Q: The target is the YjcQ protein from Negativicutes: MAKNDYSVIVCIILSYMYECLKTGKQVKLELMNPEALKLCDNYWMYIIRHLVKDGYIEGVLCTHTKEGYSFTFDDINITPKGIEYLQENSYMQKAKETVRSLANFTSLTSALVKMGLTVAKL

The starting design is a 78-residue minibinder: GESREELKRRALEAAEELLEMAKNGVWFPRSQLRSARRGIRLLRGGPESEEEIYREYKDDLEDYTRVAEEIKRQRRQQ

Backbone model:
């Protein structure tokens, strides 16, 4: 897997949100937005939209626009289905290995540190 | 029917509202924010700029109006 593969980015987002849930901290959009993850907006929109559509996250209202989508956040959170997917899905397990091996990239390492994600928590 | 001038006024108001919503935590793609800011500057630039904007960006300006109203509707249902 490569650092910008769908499963890798999903793994990072869901892991961050699950850590927030476990520690009673609010999800901060600025830690997982396209700038933080070094993604183009269209790919990030696709990822968020599908996490909502597949039932892995909640608290996101999607509004279709000519430029794609806008998102309104109201207590964004990982769902129990998202936790199961993160913990049990074979692509998530492979993605966790990829994130651990890529943790030496400065930009990815910085983002993971700001999210409070250590190798042990992945 | 809504006249061109009525549409331009509503679109300007909606684009400014979109930028205010973005400041208050609604996420928009960067291209949309740049387009909204550019459209506002051109609409405020004078009559010749307004006609050029209307001809080229009418559908975008109508979309801003629709998007702002839909976001407000969704928030009221929260």
């Amino acid at each position: 897997m490569a650092k910008n593969d769908y499963s890798v980015i999903v793994c990072i987002i869901l892991s961050y949100m699950y850590e927030c849930l476990k520690t009673g901290k609010q999800v901060k959009l600025e830690l997982m937005n396209p700038e933080a993850l070094k993604l183009c907006d269209n790919y990030w929109m696709y990822i968020i939209r599908h996490l909502v559509k597949d039932g892995y996250i909640e608290g996101v209202l999607c509004t279709h626009t000519k430029e794609g989508y806008s998102f309104t956040f109201d207590d964004i959170n990982i769902t129990p289905k998202g936790i199961e997917y993160l913990q049990e899905n074979s692509y998530m397990q492979k993605a966790k290995e990829t994130v651990r091996s890529l943790a030496n990239f400065t930009s990815l390492t910085s983002a993971l540190v700001k999210m409070g994600l250590t190798v042990a928590k992945l | 029917g809504e006249s061109r001038e009525e549409l331009k006024r509503r679109a300007l108001e909606a684009a400014e509202e979109l930028l205010e919503m973005a400041k208050n935590g609604v996420w928009f793609p960067r291209s949309q924010l740049r387009s909204a800011r550019r459209g506002i500057r051109l609409l405020r630039g004078g009559p010749e700029s307004e006609e050029e904007i209307y001809r080229e960006y009418k559908d975008d300006l109508e979309d801003y109006t629709r998007v702002a109203e839909e976001i407000k509707r969704q928030r009221r249902q929260q």

A: All structures and effects described here come from computation, not from experiment.

Q: The first step mutates the binder with P29Y. Does that favour or disfavour binding?

A: It strongly disfavours predicted binding. Pro29 sits in a binder loop against the target's Met45, and with tyrosine there is no reliable pose. The larger ring may not fit, or the loop may need proline's rigidity. The starting design remains the current lead.

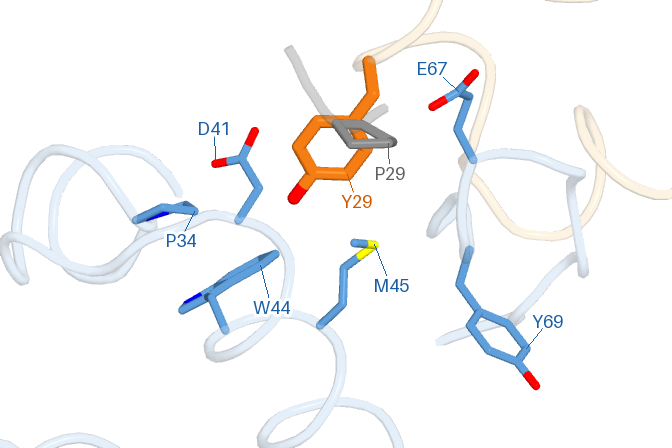
P29Y laid onto the earlier pose near target Trp44 and Met45, with the old side chain gray, the new one orange and target residues blue. In every panel, a dashed line is a polar contact in that particular model; only those that persist from model to model count as bonds in the text.

Q: Summarise what R66K does to binding.

A: Predicted binding is essentially unaltered. Arg66, in the binder's third helix, hydrogen-bonds to the backbone of target His64, while lysine makes no lasting contact. That bond therefore seems dispensable. The current lead keeps arginine.

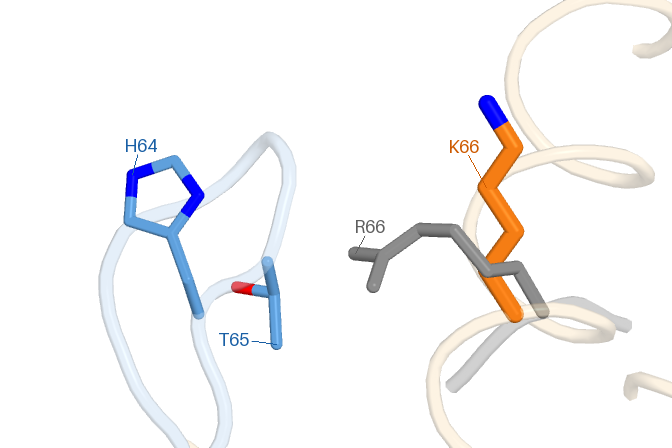
R66K beside target His64 and Thr65.

Q: Will R30K let the binder engage the target more strongly?

A: Yes, more strongly in the model, and this becomes the current lead. Arg30, in the binder's second helix, forms a salt bridge and a backbone hydrogen bond with target Asp41. Lysine keeps both and adds a salt bridge to target Glu35. A backbone hydrogen bond also appears between binder Gly25 and target Phe73. The contacts alone do not say which change matters.

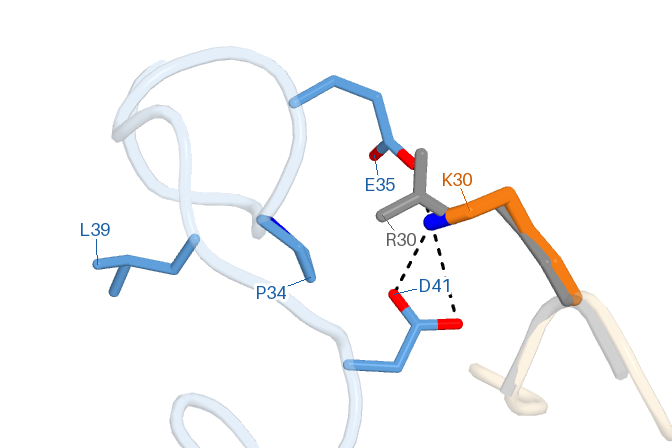
R30K with target Glu35 and Asp41.

Q: Should I prioritise V67E when choosing which binders to make?

A: No, predicted binding falls sharply. Val67, in the binder's third helix, rests against target Thr65, and the glutamate variant cannot be placed with confidence. Putting a charge into a close nonpolar contact is probably costly, since the carboxylate must give up water.

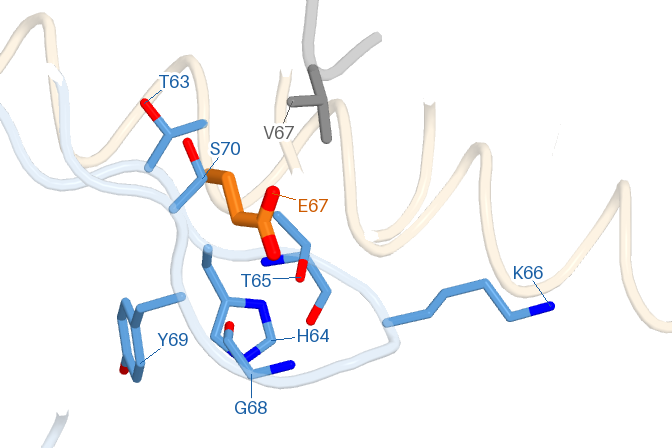
V67E laid onto the earlier pose near target Thr63, Thr65 and Ser70.

Q: Would D63Y tighten or loosen the grip on the target?

A: It is predicted to loosen it. Asp63, in the binder's third helix, lies against target Lys66 and hydrogen-bonds to its backbone. Tyrosine keeps the packing but loses the bond, suggesting that the short carboxylate suits this spot. Binder Gly25 also loses its bond to target Phe73, and binder Trp27 its contact with target Leu29.

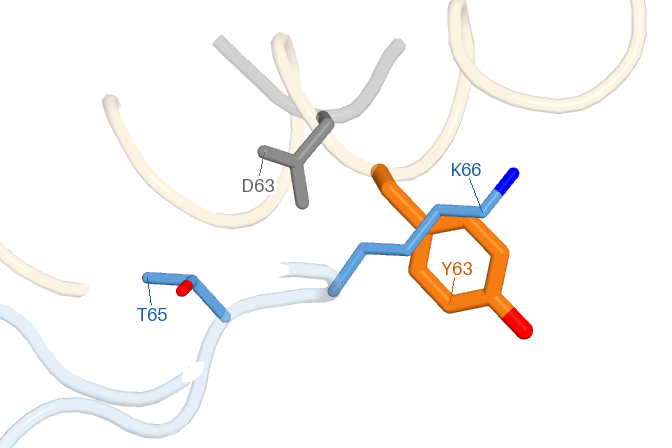
D63Y beside target Thr65 and Lys66.

Q: Would I71F help or hurt the interaction?

A: Hurt, according to the prediction. Ile71, in the binder's third helix, only grazes target Thr63, Ser70 and Thr72. Phenylalanine settles against Thr72, but binder Gly25, Trp27 and Gln32 lose their respective links to target Phe73, Leu29 and Thr65. The bulky ring may gain its contact by nudging the rest of the binder out of place.

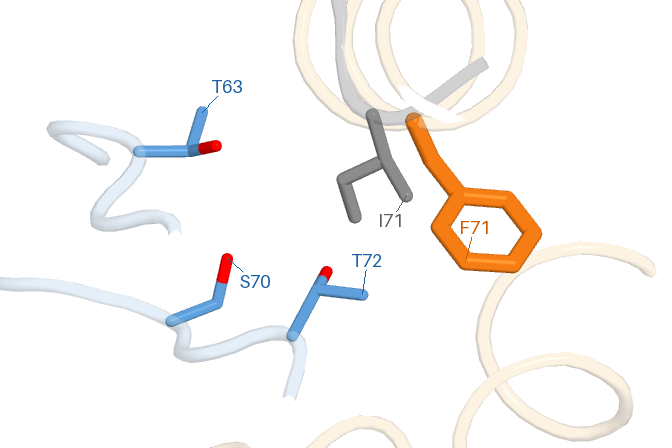
I71F with target Thr63, Ser70 and Thr72.

Q: Comment on whether I71S, at the same position, favours binding.

A: It disfavours binding in the model. Serine has no persistent contact with the target, the bond from binder Gly25 to target Phe73 goes, and binder Asp63 stops packing against target Lys66. With both a larger and a smaller residue faring worse, isoleucine's medium, nonpolar shape seems to matter despite its light touch.

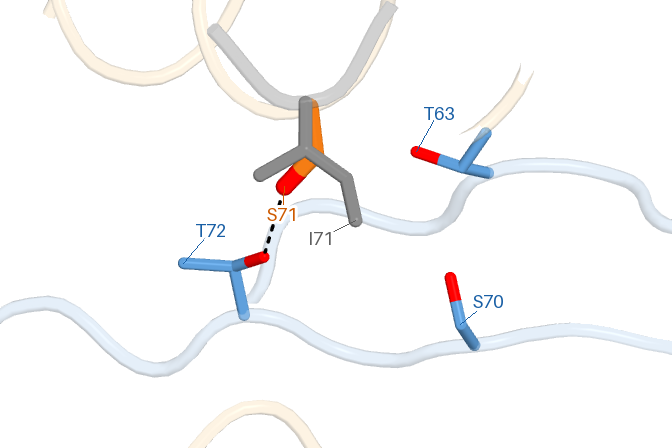
I71S with target Thr63, Ser70 and Thr72.

Q: What is the binding consequence of F28R?

A: Greatly reduced predicted binding. Phe28, in the binder loop, lies against target Ser70, and arginine leaves no trustworthy pose. The aromatic ring may help shape the loop in a way that a flexible, charged side chain cannot.

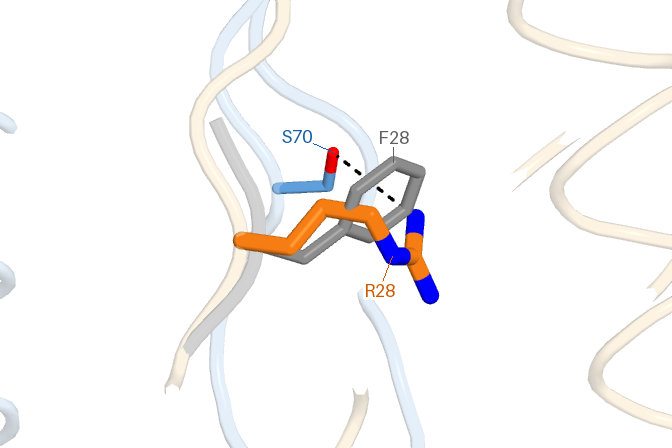
F28R beside target Ser70.

Q: Will W27N make the binder engage more strongly?

A: No, it is expected to engage far less strongly. The binder's loop residue Trp27 nestles among target Leu29, Pro34, Asp41, Trp44, Met45 and Phe71, and pairs backbone to backbone with Phe71. The asparagine variant has no dependable pose, probably because a small polar amide cannot fill this largely hydrophobic pocket.

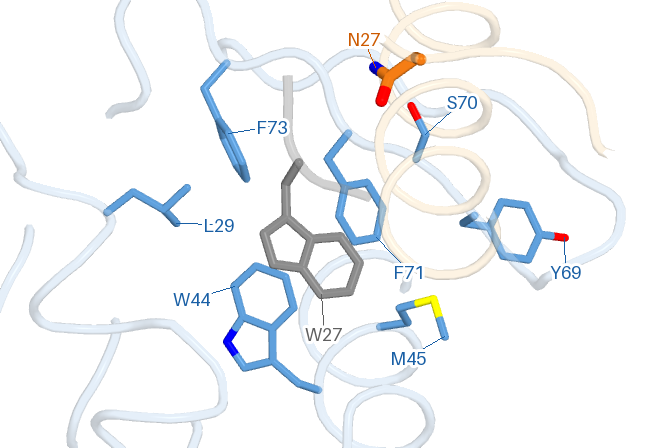
W27N laid onto the earlier pose among target Leu29, Trp44, Met45 and Phe71.

Q: Does K30G deserve priority?

A: Not particularly, as predicted binding is about the same. Glycine gives up the salt bridges to target Glu35 and Asp41 but retains the backbone hydrogen bond to Asp41. The bridges thus seem to add little, and the earlier gain may owe more to removing arginine than to adding lysine. The current lead keeps Lys30.

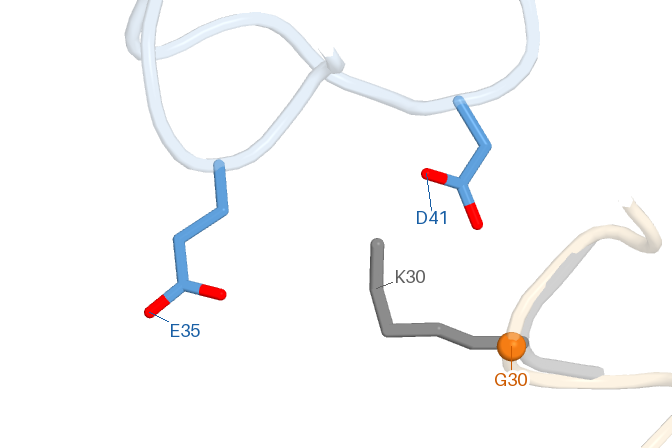
K30G with target Glu35 and Asp41.

Q: Would V67L tighten or loosen the grip?

A: Loosen it, the model suggests. Leucine keeps valine's contact with target Thr65 and also reaches Thr63. However, binder Gly25 loses its bond to target Phe73, and binder Arg75 and Gln78 come away from target Thr72 and Leu61. Taken with the glutamate result, this points to a site suited to a compact, uncharged side chain.

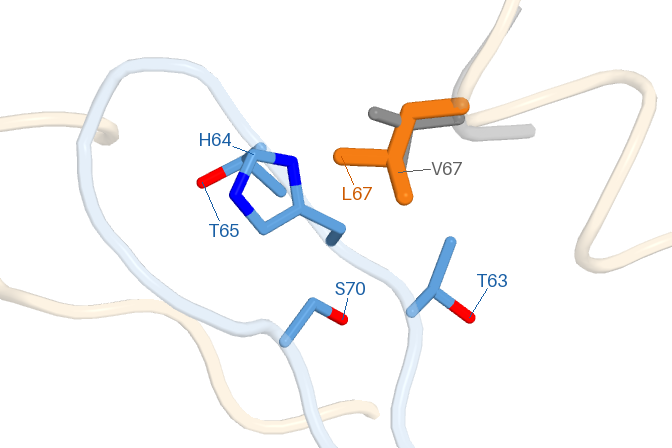
V67L beside target Thr63 and Thr65.

Q: Does P47E help or hurt?

A: It helps predicted binding greatly, and joins R30K in the current lead. Neither proline nor glutamate at this binder loop position holds a contact with the target, so the contacts do not explain the gain. An effect on the binder's own shape or charge is possible.

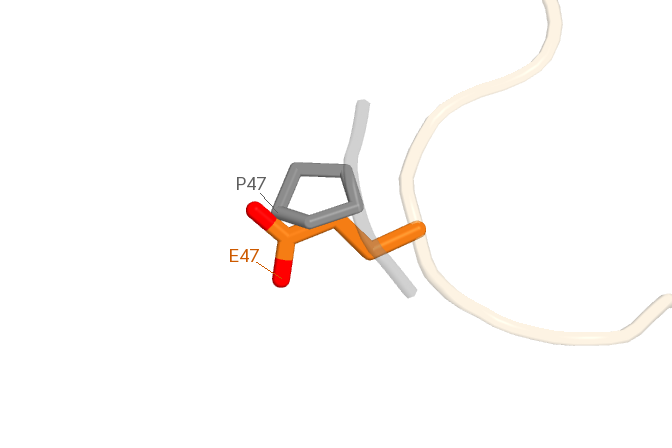
P47E, with no target residue close enough to be drawn.

Q: Does D59G favour or disfavour binding?

A: It disfavours computed binding. This position in the binder's third helix only brushes target Lys66, before and after, so the contacts offer no clear reason. Glycine tends to destabilise helices, which may be the cost here.

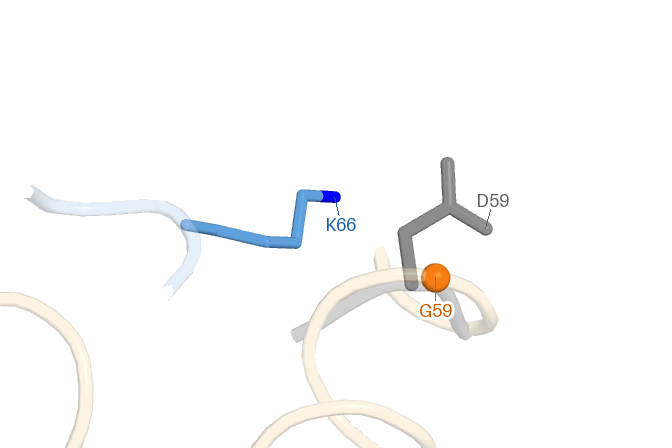
D59G near target Lys66.

Q: Summarise the effect of the Q32Y mutation.

A: Enhanced predicted binding, so it is carried into the current lead. Gln32, in the binder's second helix, hydrogen-bonds to target Thr65 and leans on Glu67, whereas tyrosine packs against both. Binder Pro29 also trades its contact with target Asp41 for one with Tyr69. A broad ring may cover this target loop well enough to outweigh the lost bond.

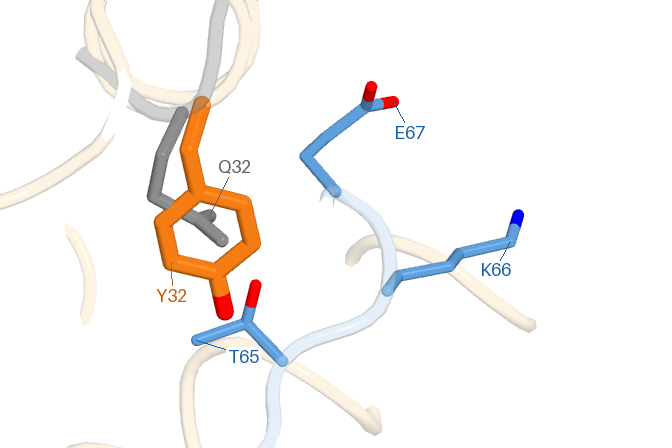
Q32Y with target Thr65, Lys66 and Glu67.

Q: Will S31A give stronger engagement?

A: No, it is predicted to be about as strong. Ser31, in the binder's second helix, both touches and hydrogen-bonds to target Glu67. Alanine retains only the packing, so the hydroxyl appears to contribute little. Serine stays.

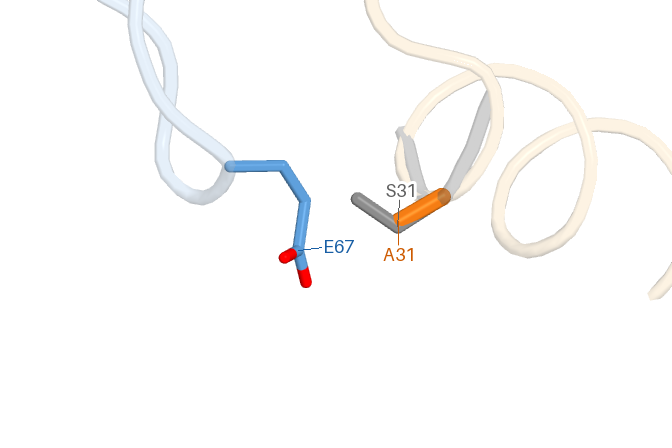
S31A beside target Glu67.

Q: Should I move R76A up the list of binders to make?

A: There is no particular reason to, since modelled binding hardly changes. Neither arginine nor alanine here in the binder's third helix has a stable contact with the target, and the mutation is not kept.

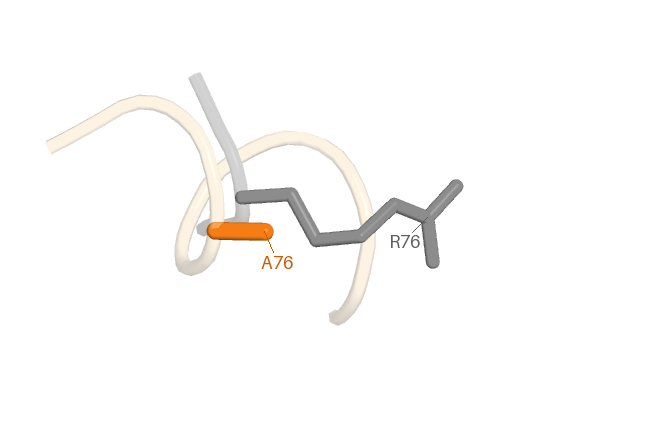
R76A, with no target residue near enough to show.

Q: Would E48M make the grip tighter or looser?

A: Neither, going by the prediction, so Glu48 stays. This binder loop position has no sustained target contact with either side chain. Sitting next to position 47 does not by itself make a mutation useful.

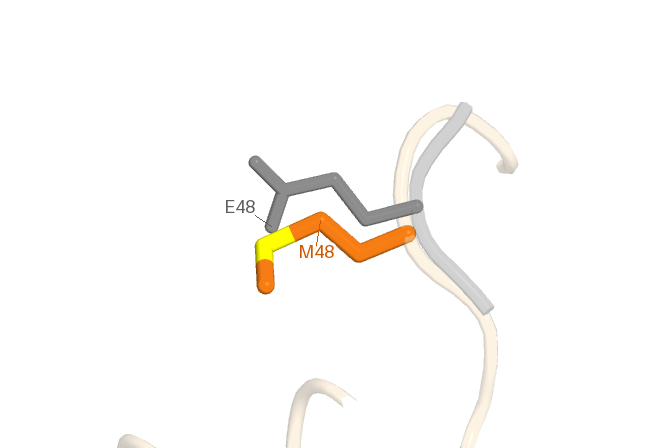
E48M, with no target residue within drawing range.

Q: Would Y64F help or hurt the interaction?

A: Neither, really, in the model. Both rings, in the binder's third helix, lack a steady hold on the target. Binder Asp60 gains packing against target Lys66 without evident benefit, and the current lead keeps Tyr64.

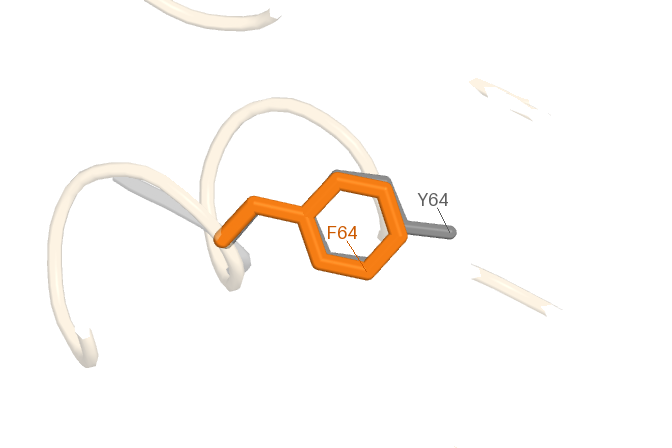
Y64F, with no target residue close enough to appear.

Q: Comment on whether D60E favours or disfavours binding.

A: It is predicted to do neither. Asp60, in the binder's third helix, forms a salt bridge with target Lys66. The longer glutamate packs against that lysine instead, as binder Asp59 now does too. Either the bridge is worth little or the new packing offsets its loss. Asp60 stays.

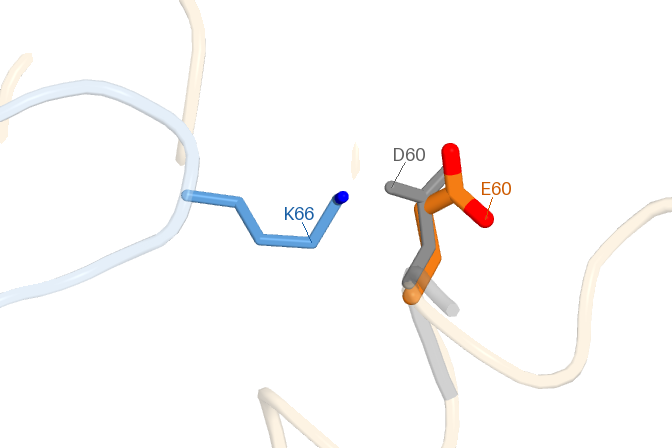
D60E beside target Lys66.

Q: Which design comes out best overall?

A: The one carrying R30K, Q32Y and P47E, which is predicted to bind far better than the start and has a confidently modelled interface. Its sequence is: GESREELKRRALEAAEELLEMAKNGVWFPKSYLRSARRGIRLLRGGEESEEEIYREYKDDLEDYTRVAEEIKRQRRQQ

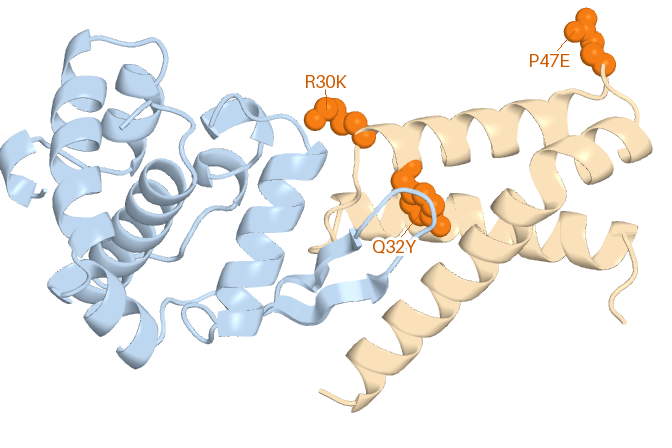
The whole final complex, with the target pale blue, the binder pale orange and the side chains changed by R30K, Q32Y and P47E as orange spheres.

Q: What does this target want from a binder?

A: The predictions favour a binder loop that sets Trp27 into the target's hydrophobic pocket around Trp44, Met45 and Phe71, followed by an aromatic Phe28 and a rigid Pro29. The backbones of binder Gly25 and Trp27 pair with the target strand at Phe73 and Phe71.

In the binder's second helix, they favour tyrosine at 32 against target Thr65 and Glu67, and lysine or glycine over arginine at 30. In its third helix, they favour Asp63 bonding to the backbone of target Lys66, a compact Val67, a medium-sized nonpolar Ile71, and aspartate over glycine at 59. Away from the interface, glutamate is strongly preferred to proline at binder position 47, for reasons that remain unclear.

They argue against polar or charged replacements for the loop's aromatics, tyrosine at 29 or 63, charge at 67, extra bulk at 67 or 71, and shrinking 71 to serine. The side-chain hydrogen bonds and salt bridges at binder positions 30, 31, 60 and 66 each look expendable, and a new local contact is a poor trade when it loosens the modelled fit elsewhere.